# Side-chain requirements of a minibinder against an SCP2 domain protein

The target was SCP2 sterol binding domain containing 1, from Boreoeutheria. Its binding site combined helices and loops, with exposed hydrophobic side chains set among lysines and glutamines.

Target sequence: MWKRTDHQPKIKAEDGPQVGQFKKLGSAQKPAMPHPLELPESQSFLVFEDISHHIKEAGAQMVKKVNAIFQLDITKDGKTILQRTIDLKNGSGDMYPGSARLPADTVFTIPEPVFMELVLGKINPQKAFLAGKFKVSGKVLLGQKLEKVFKDWAKC

Starting binder, a helical protein of 75 residues: MSPRQHAAAARLLDEAAEELRRALARGEDNAAEIRERYRDRIREIVGDNEEIIELFQKALIGQEKPDEAEAALNQ

Backbone model:
Amino acid sequence: MWKRTDHQPKIKAEDGPQVGQFKKLGSAQKPAMPHPLELPESQSFLVFEDISHHIKEAGAQMVKKVNAIFQLDITKDGKTILQRTIDLKNGSGDMYPGSARLPADTVFTIPEPVFMELVLGKINPQKAFLAGKFKVSGKVLLGQKLEKVFKDWAKC
Amino acid sequence: MSPRQHAAAARLLDEAAEELRRALARGEDNAAEIRERYRDRIREIVGDNEEIIELFQKALIGQEKPDEAEAALNQ
């Protein structure tokens, strides 16, 4: 169940106690942490939070199978609203905000609606790429390994 | 790929998918031959870019529906 999670500044000064704002951040979602940073909610942000947890649990196996660094730039109205790097090449895997700290093998630039359709399995990734619905730079075929990571995550 | 190449590839993919659907509906067992003809045609658009040619073939295979293929083979 995906609820609003950013409530500190809009606290119900009008309606009473402000305690509920912190609870929204830590309890309304399947968070790995009780108190994540307050960010504007987006569906892609919540998806990446879940993927981060999955990598913490299974990253070592993923590193062996994937052996690649991916950077994902999620856009809205032509502006990047979220940037995440998935490092499944080093250590036991990691996902972190921002651009890749080591050279990424592939960089994806994906409008958020397209990203959501891709992770929900509503559109074919190869067809969407061929039609120009998202951009890929670097090693294009490595995107197939990332697709498998998302599919494995979606089954959990 | 350029915007022009993307547009051409997307049109070609739609054309190939339609031909595959029609062949399936007629009970024809020539999907592999159709995919090979379109492999040559996508190569004309993107050159010897084997990564893109492979992605195109994958997109065609992903559009072949097993249940629809099975229904056509019940003839």
């Amino acid at each position: 169940m995906w609820k609003r999670t950013d409530h500190q500044p809009k606290i119900k000064a009008e309606d009473g106690p402000q305690v509920g704002q912190f609870k929204k951040l830590g309890s309304a979602q399947k968070p790995a942490m009780p108190h994540p940073l307050e960010l504007p909610e987006s569906q892609s942000f919540l998806v990446f939070e879940d993927i981060s947890h999955h990598i913490k649990e299974a990253g070592a196996q993923m590193v062996k199978k994937v052996n690649a660094i991916f950077q994902l730039d999620i856009t809205k109205d032509g502006k990047t609203i979220l940037q995440r790097t998935i490092d499944l090449k080093n250590g036991s895997g990691d996902m972190y905000p921002g651009s890749a700290r080591l050279p990424a093998d592939t960089v994806f630039t994906i409008p958020e609606p397209v990203f959501m359709e891709l992770v929900l399995g509503k559109i074919n990734p190869q067809k969407a790429f061929l039609a120009g619905k998202f951009k890929v730079s670097g090693k294009v075929l490595l995107g197939q390994k990332l697709e498998k990571v998302f599919k494995d995550w979606a089954k959990c | 790929m350029s915007p022009r190449q993307h547009a051409a590839a997307a049109r070609l993919l739609d054309e190939a998918a339609e031909e595959l659907r029609r062949a399936l509906a007629r009970g024809e067992d020539n999907a592999a031959e159709i995919r090979e003809r379109y492999r040559d045609r996508i190569r004309e658009i993107v050159g010897d870019n084997e990564e893109i040619i492979e992605l195109f073939q994958k997109a065609l295979i992903g559009q072949e529906k097993p249940d629809e293929a099975e229904a056509a083979l019940n003839q």

Binder helices 1 and 3 faced the target's Q126 to G132 stretch, and helix 3 also reached target L141 and Q144. None of these binders was made or assayed, so all structures and binding effects were predictions. Each mutant was compared with the parent sequence, the best binder up to that point, and its edits were discarded unless stated otherwise.

## 1. E to Y at position 51 and K to H at position 58

In binder helix 3, E51 rested against target L141, and K58 hydrogen-bonded to target Q144. Relative to the parent sequence, this mutant was predicted to bind worse. It could not be placed reliably on the target, and neither edit could be blamed individually.

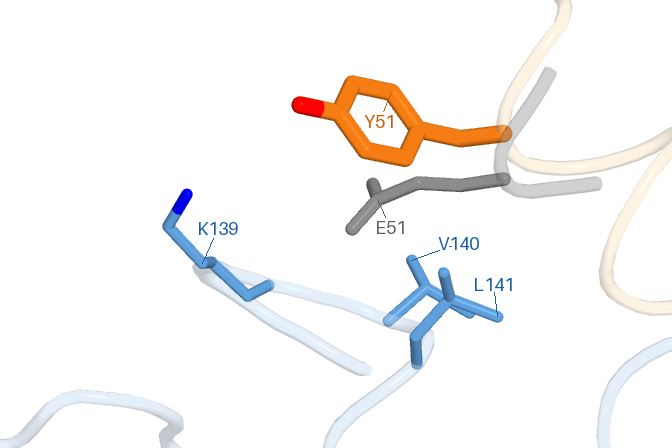
E to Y at position 51, with the old side chain gray, the new one orange, and target K139, V140 and L141 blue. Each close-up shows one of several predicted models, with close polar atoms joined by dashes; only those that persist from model to model count as bonds in the text.

## 2. H to R at position 6 and P to Y at position 66

Binder H6, in helix 1, hydrogen-bonded to the backbone of target F129 and L130, while binder P66, in helix 4, had no lasting target contact. The predicted result was a loss of binding. No dependable structure emerged to show which edit mattered.

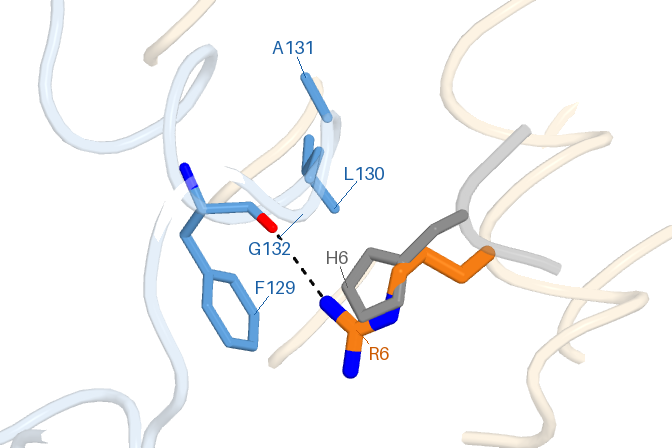
H to R at position 6, beside target F129 to G132.

## 3. H to R at position 6

Besides bonding to the backbone, binder H6 lay against target A131 and G132. Arginine alone gave a much worse predicted binder. Its placement was uncertain, but a long, flexible side chain may have reproduced the compact ring's hydrogen bonds poorly.

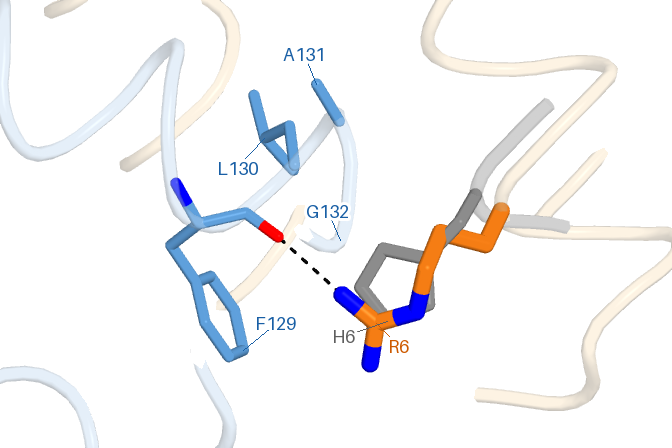
H to R at position 6 alone, with target F129 to G132.

## 4. H to Y at position 6 and I to R at position 52

Binder H6 and I52 both engaged target F129, by a hydrogen bond and by packing, respectively. The mutant was computed to bind far less strongly than the parent sequence. Its position was unresolved, though both a larger ring near the backbone and a charge beside phenylalanine were plausible costs.

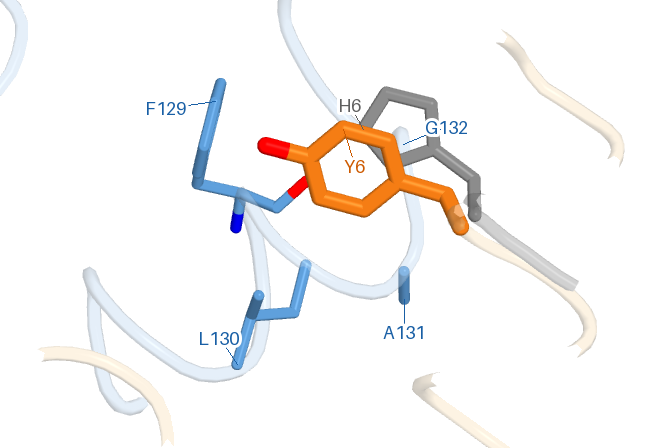
H to Y at position 6, overlaid on the parent pose near target F129 to G132.

## 5. A to K at position 10 and F to N at position 56

Binder A10 touched target A131, and binder F56 touched target L130. In this mutant, the modelled interaction was greatly weakened. No reliable complex resulted, perhaps because two nonpolar contacts had been handed to polar side chains.

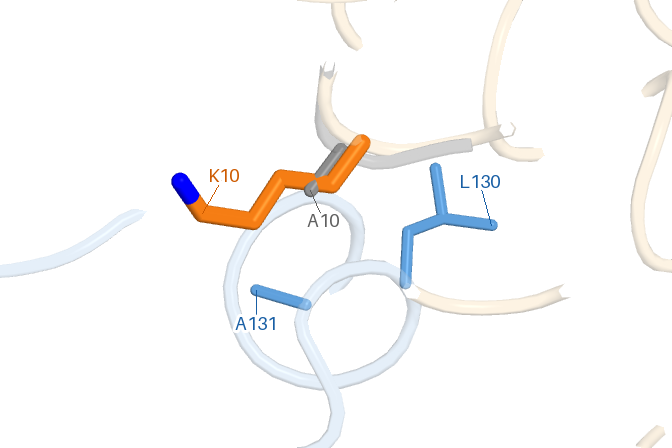
A to K at position 10, overlaid on the parent pose near target L130 and A131.

## 6. E to F at position 51 and E to L at position 54

Both binder glutamates leaned on target L141. Relative to the parent sequence, the mutant was expected to bind far worse. Hydrophobic side chains might have seemed natural partners for leucine, and without a trustworthy structure the loss went unexplained.

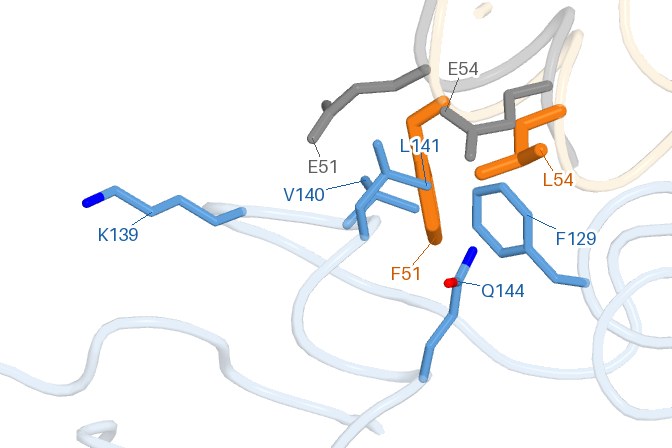
E to F at position 51 and E to L at position 54, overlaid on the parent pose near target F129, V140, L141 and Q144.

## 7. K to S at position 58 and A to G at position 59

Binder K58 touched and hydrogen-bonded to target Q144, while binder A59 sat against target Q126 and K127. The prediction was a gain in binding, and both edits entered the parent sequence.

Binder S58 kept the hydrogen bond, and G59 only grazed target Q126. Elsewhere, binder A9 met target L130, and binder E51 hydrogen-bonded to the backbone of target V140. Smaller side chains may have let the helices settle closer, although neither edit was examined alone.

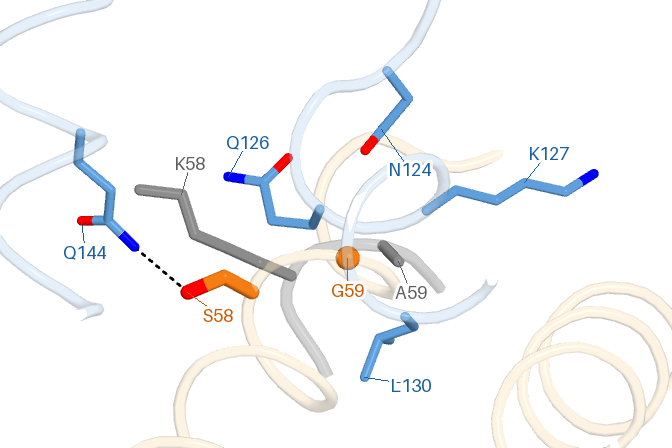
K to S at position 58 and A to G at position 59, with target Q126, K127 and Q144.

## 8. R to L at position 39

Binder R39, in helix 2, made no consistent contact with the target. Leucine there made for a far worse predicted binder. The complex was poorly defined, and interface contacts offered no explanation, though arginine may have supported the binder's own fold.

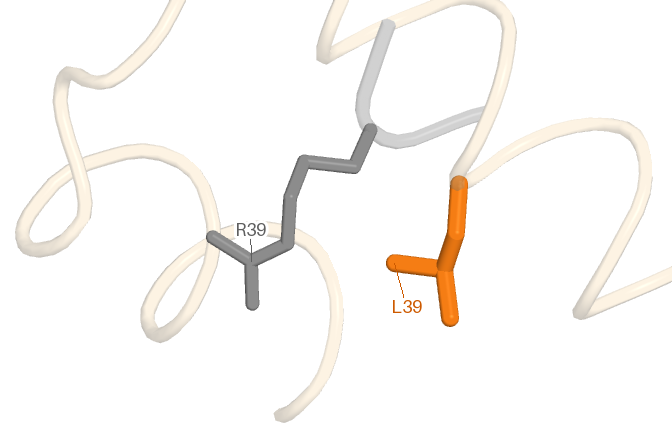
R to L at position 39, with no target residue near enough to draw.

## 9. F to Y at position 56

Binder F56, in helix 3, lay against target L130. The tyrosine mutant was predicted to bind much less strongly than the parent sequence. Its arrangement was uncertain, but the only addition was a hydroxyl, suggesting that this spot tolerated polarity or extra length poorly.

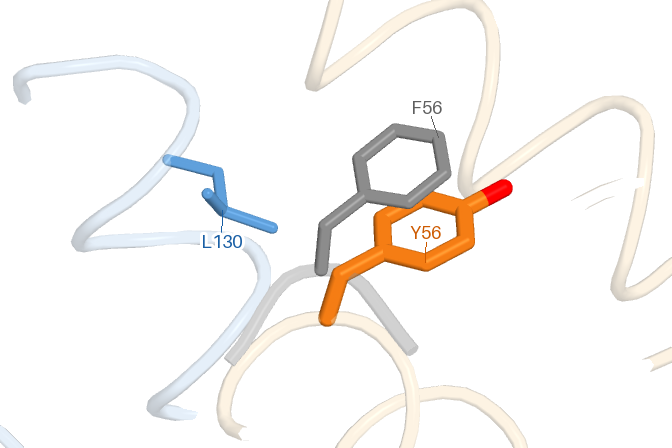
F to Y at position 56, beside target L130.

## 10. E to Y at position 51 and L to N at position 55

Binder E51 engaged target V140 and L141, while binder L55 nestled among target Q126, F129 and L130. The computed interaction was severely weakened. No clear binding mode remained, and removing either the carboxylate or the central hydrophobic side chain could have been responsible.

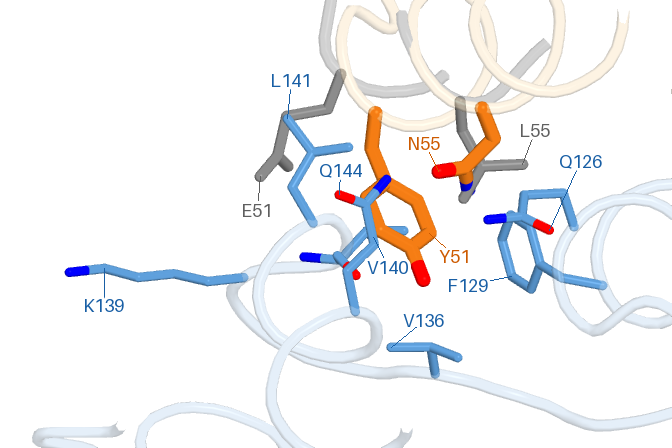
E to Y at position 51 and L to N at position 55, overlaid on the parent pose near target Q126, F129, V140 and L141.

## 11. E to K at position 51

Binder E51 hydrogen-bonded to the backbone of target V140 and touched target L141. Relative to the parent sequence, the charge-reversed mutant was predicted to bind far worse. Its placement was unreliable, but lysine cannot accept a backbone amide's hydrogen bond and may also have been repelled by target K139.

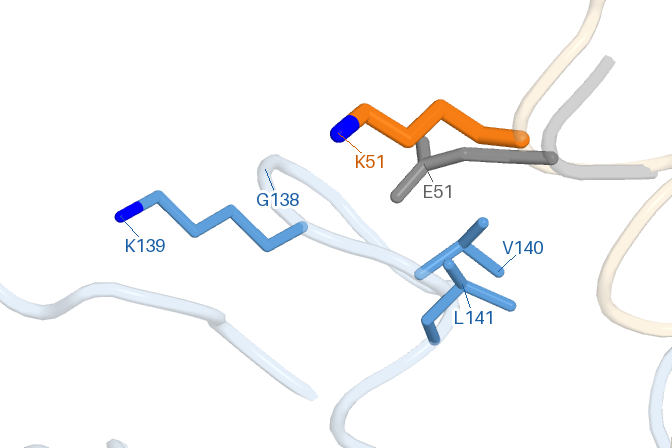
E to K at position 51, beside target G138 to L141.

## 12. L to F at position 13

Binder L13, in helix 1, rested on target K127. The predicted result was a large gain in binding, and the edit joined the parent sequence.

Binder F13 covered both K127 and L130 of the target, its broad ring plausibly suiting the lysine's hydrocarbon stem and the neighbouring leucine. In helix 4, binder E70 gained a salt bridge to target K155, and binder L73 met target E147 and K148, suggesting an adjustment across the interface.

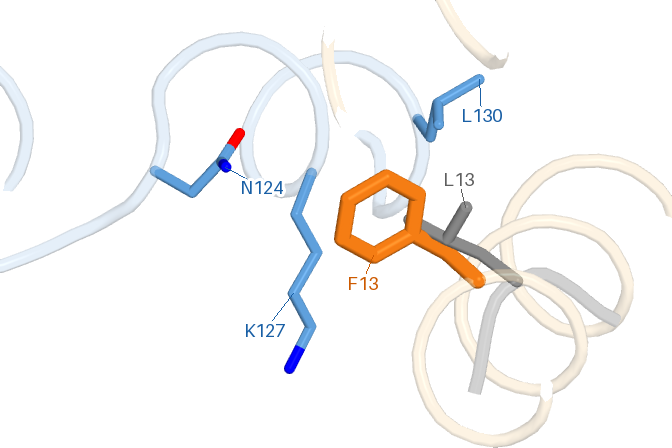
L to F at position 13, with target N124, K127 and L130.

## 13. G to S at position 59

Binder G59 lightly brushed target N124 and Q126. Serine yielded a much worse predicted binder. It pressed against target Q126, while binder L55 traded target L130 for Q144. Binder L73 lost target Q144, and binder N74 lost its hydrogen bond to target K148. Even a small side chain here may have displaced helix 3.

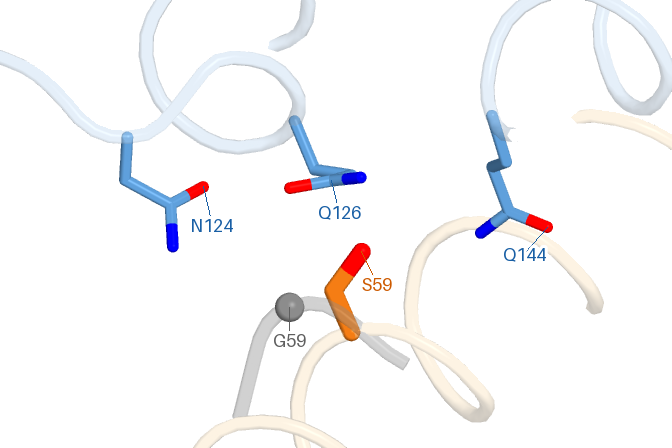
G to S at position 59, with target N124, Q126 and Q144.

## 14. A to I at position 10

Binder A10, in helix 1, touched target A131. The mutant was computed to bind less strongly than the parent sequence. Isoleucine kept that contact and reached target K127, but binder L73 and N74 no longer packed against target K148. The branched side chain may have tilted the binder.

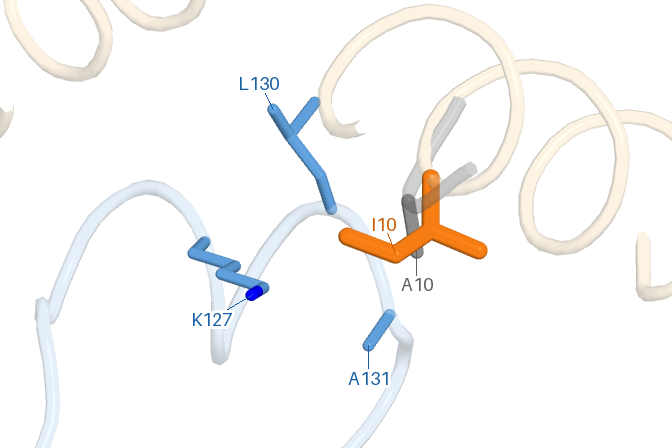
A to I at position 10, with target K127, L130 and A131.

## 15. E to M at position 51

Binder E51 now lay against target V140 and L141 and hydrogen-bonded to the backbone of both. With methionine, the modelled interaction was weakened. The packing survived without those bonds, suggesting that the carboxylate mattered. Also lost were the binder's H6 bond to target F129, its E70 bridge to target K155 and its L73 contact with target E147.

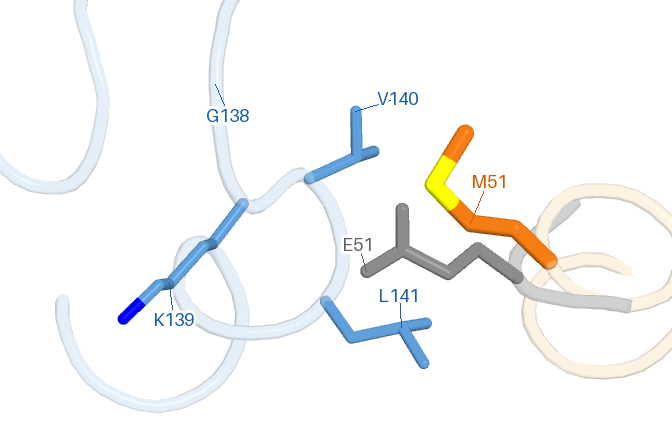
E to M at position 51, beside target G138 to L141.

## 16. G to A at position 62

Binder G62, in helix 3, had no persistent partner on the target. Relative to the parent sequence, the mutant was predicted to bind better, and the edit was kept.

Alanine just skimmed target N124 and Q126, while binder Q63 gained a hydrogen bond to target N124. Binder L73 and N74 lost their contacts with target Q144 and K148, respectively. Alanine favors helices more than glycine does and may have steadied this turn.

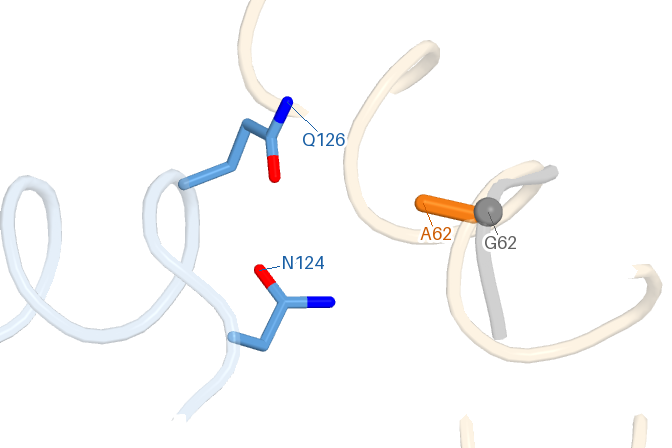
G to A at position 62, near target N124 and Q126.

## 17. H to R at position 6

In the current parent sequence, binder H6 hydrogen-bonded to the backbone of target F129, L130 and G132. The prediction for arginine was a loss of binding. It still lay along target L130 to G132 but bonded only to F129, and binder F13 exchanged target L130 for N124. Histidine's geometry again seemed the better match.

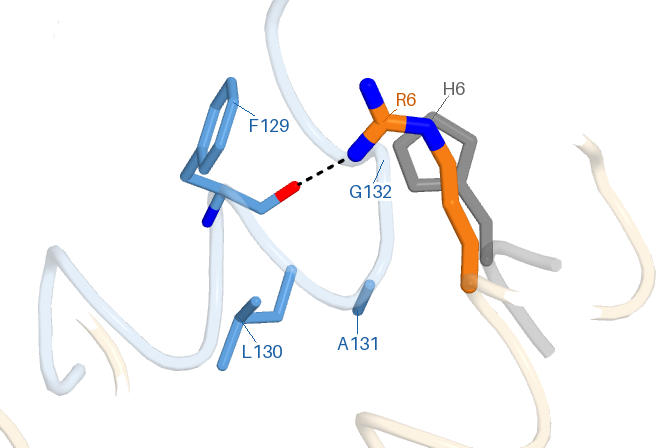
H to R at position 6, against target F129 to G132.

## The best design and what the target favored

The best design, mutant 16, was predicted to bind far better than the starting binder. It carried L to F at position 13, K to S at position 58, A to G at position 59 and G to A at position 62.

Final sequence: MSPRQHAAAARLFDEAAEELRRALARGEDNAAEIRERYRDRIREIVGDNEEIIELFQSGLIAQEKPDEAEAALNQ

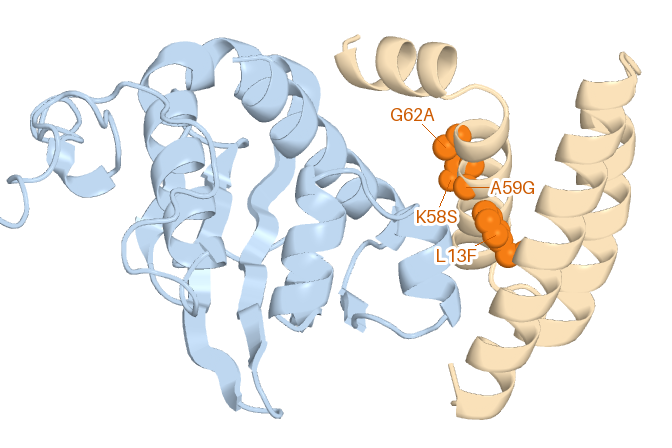
The final complex, with the target pale blue, the binder pale orange, and side chains that differ from the start as orange spheres.

The predictions favored a nonpolar core around target F129 and L130, built from binder F13, I52, L55 and F56. On either side, they favored hydrogen bonds to the target backbone, through histidine at binder position 6 and glutamate at position 51. Small residues suited the close approaches: alanine at binder positions 10 and 62, and glycine at 59 alongside serine at 58. Salt bridges from binder D14 and E70 to target K127 and K155 flanked the modelled interface, although neither binder residue was varied.

The predictions disfavored replacing binder H6 or E51, adding bulk at positions 10 or 59, and bringing polar groups into the core, even one hydroxyl at position 56. They also favored keeping binder R39 over leucine, despite its distance from the target.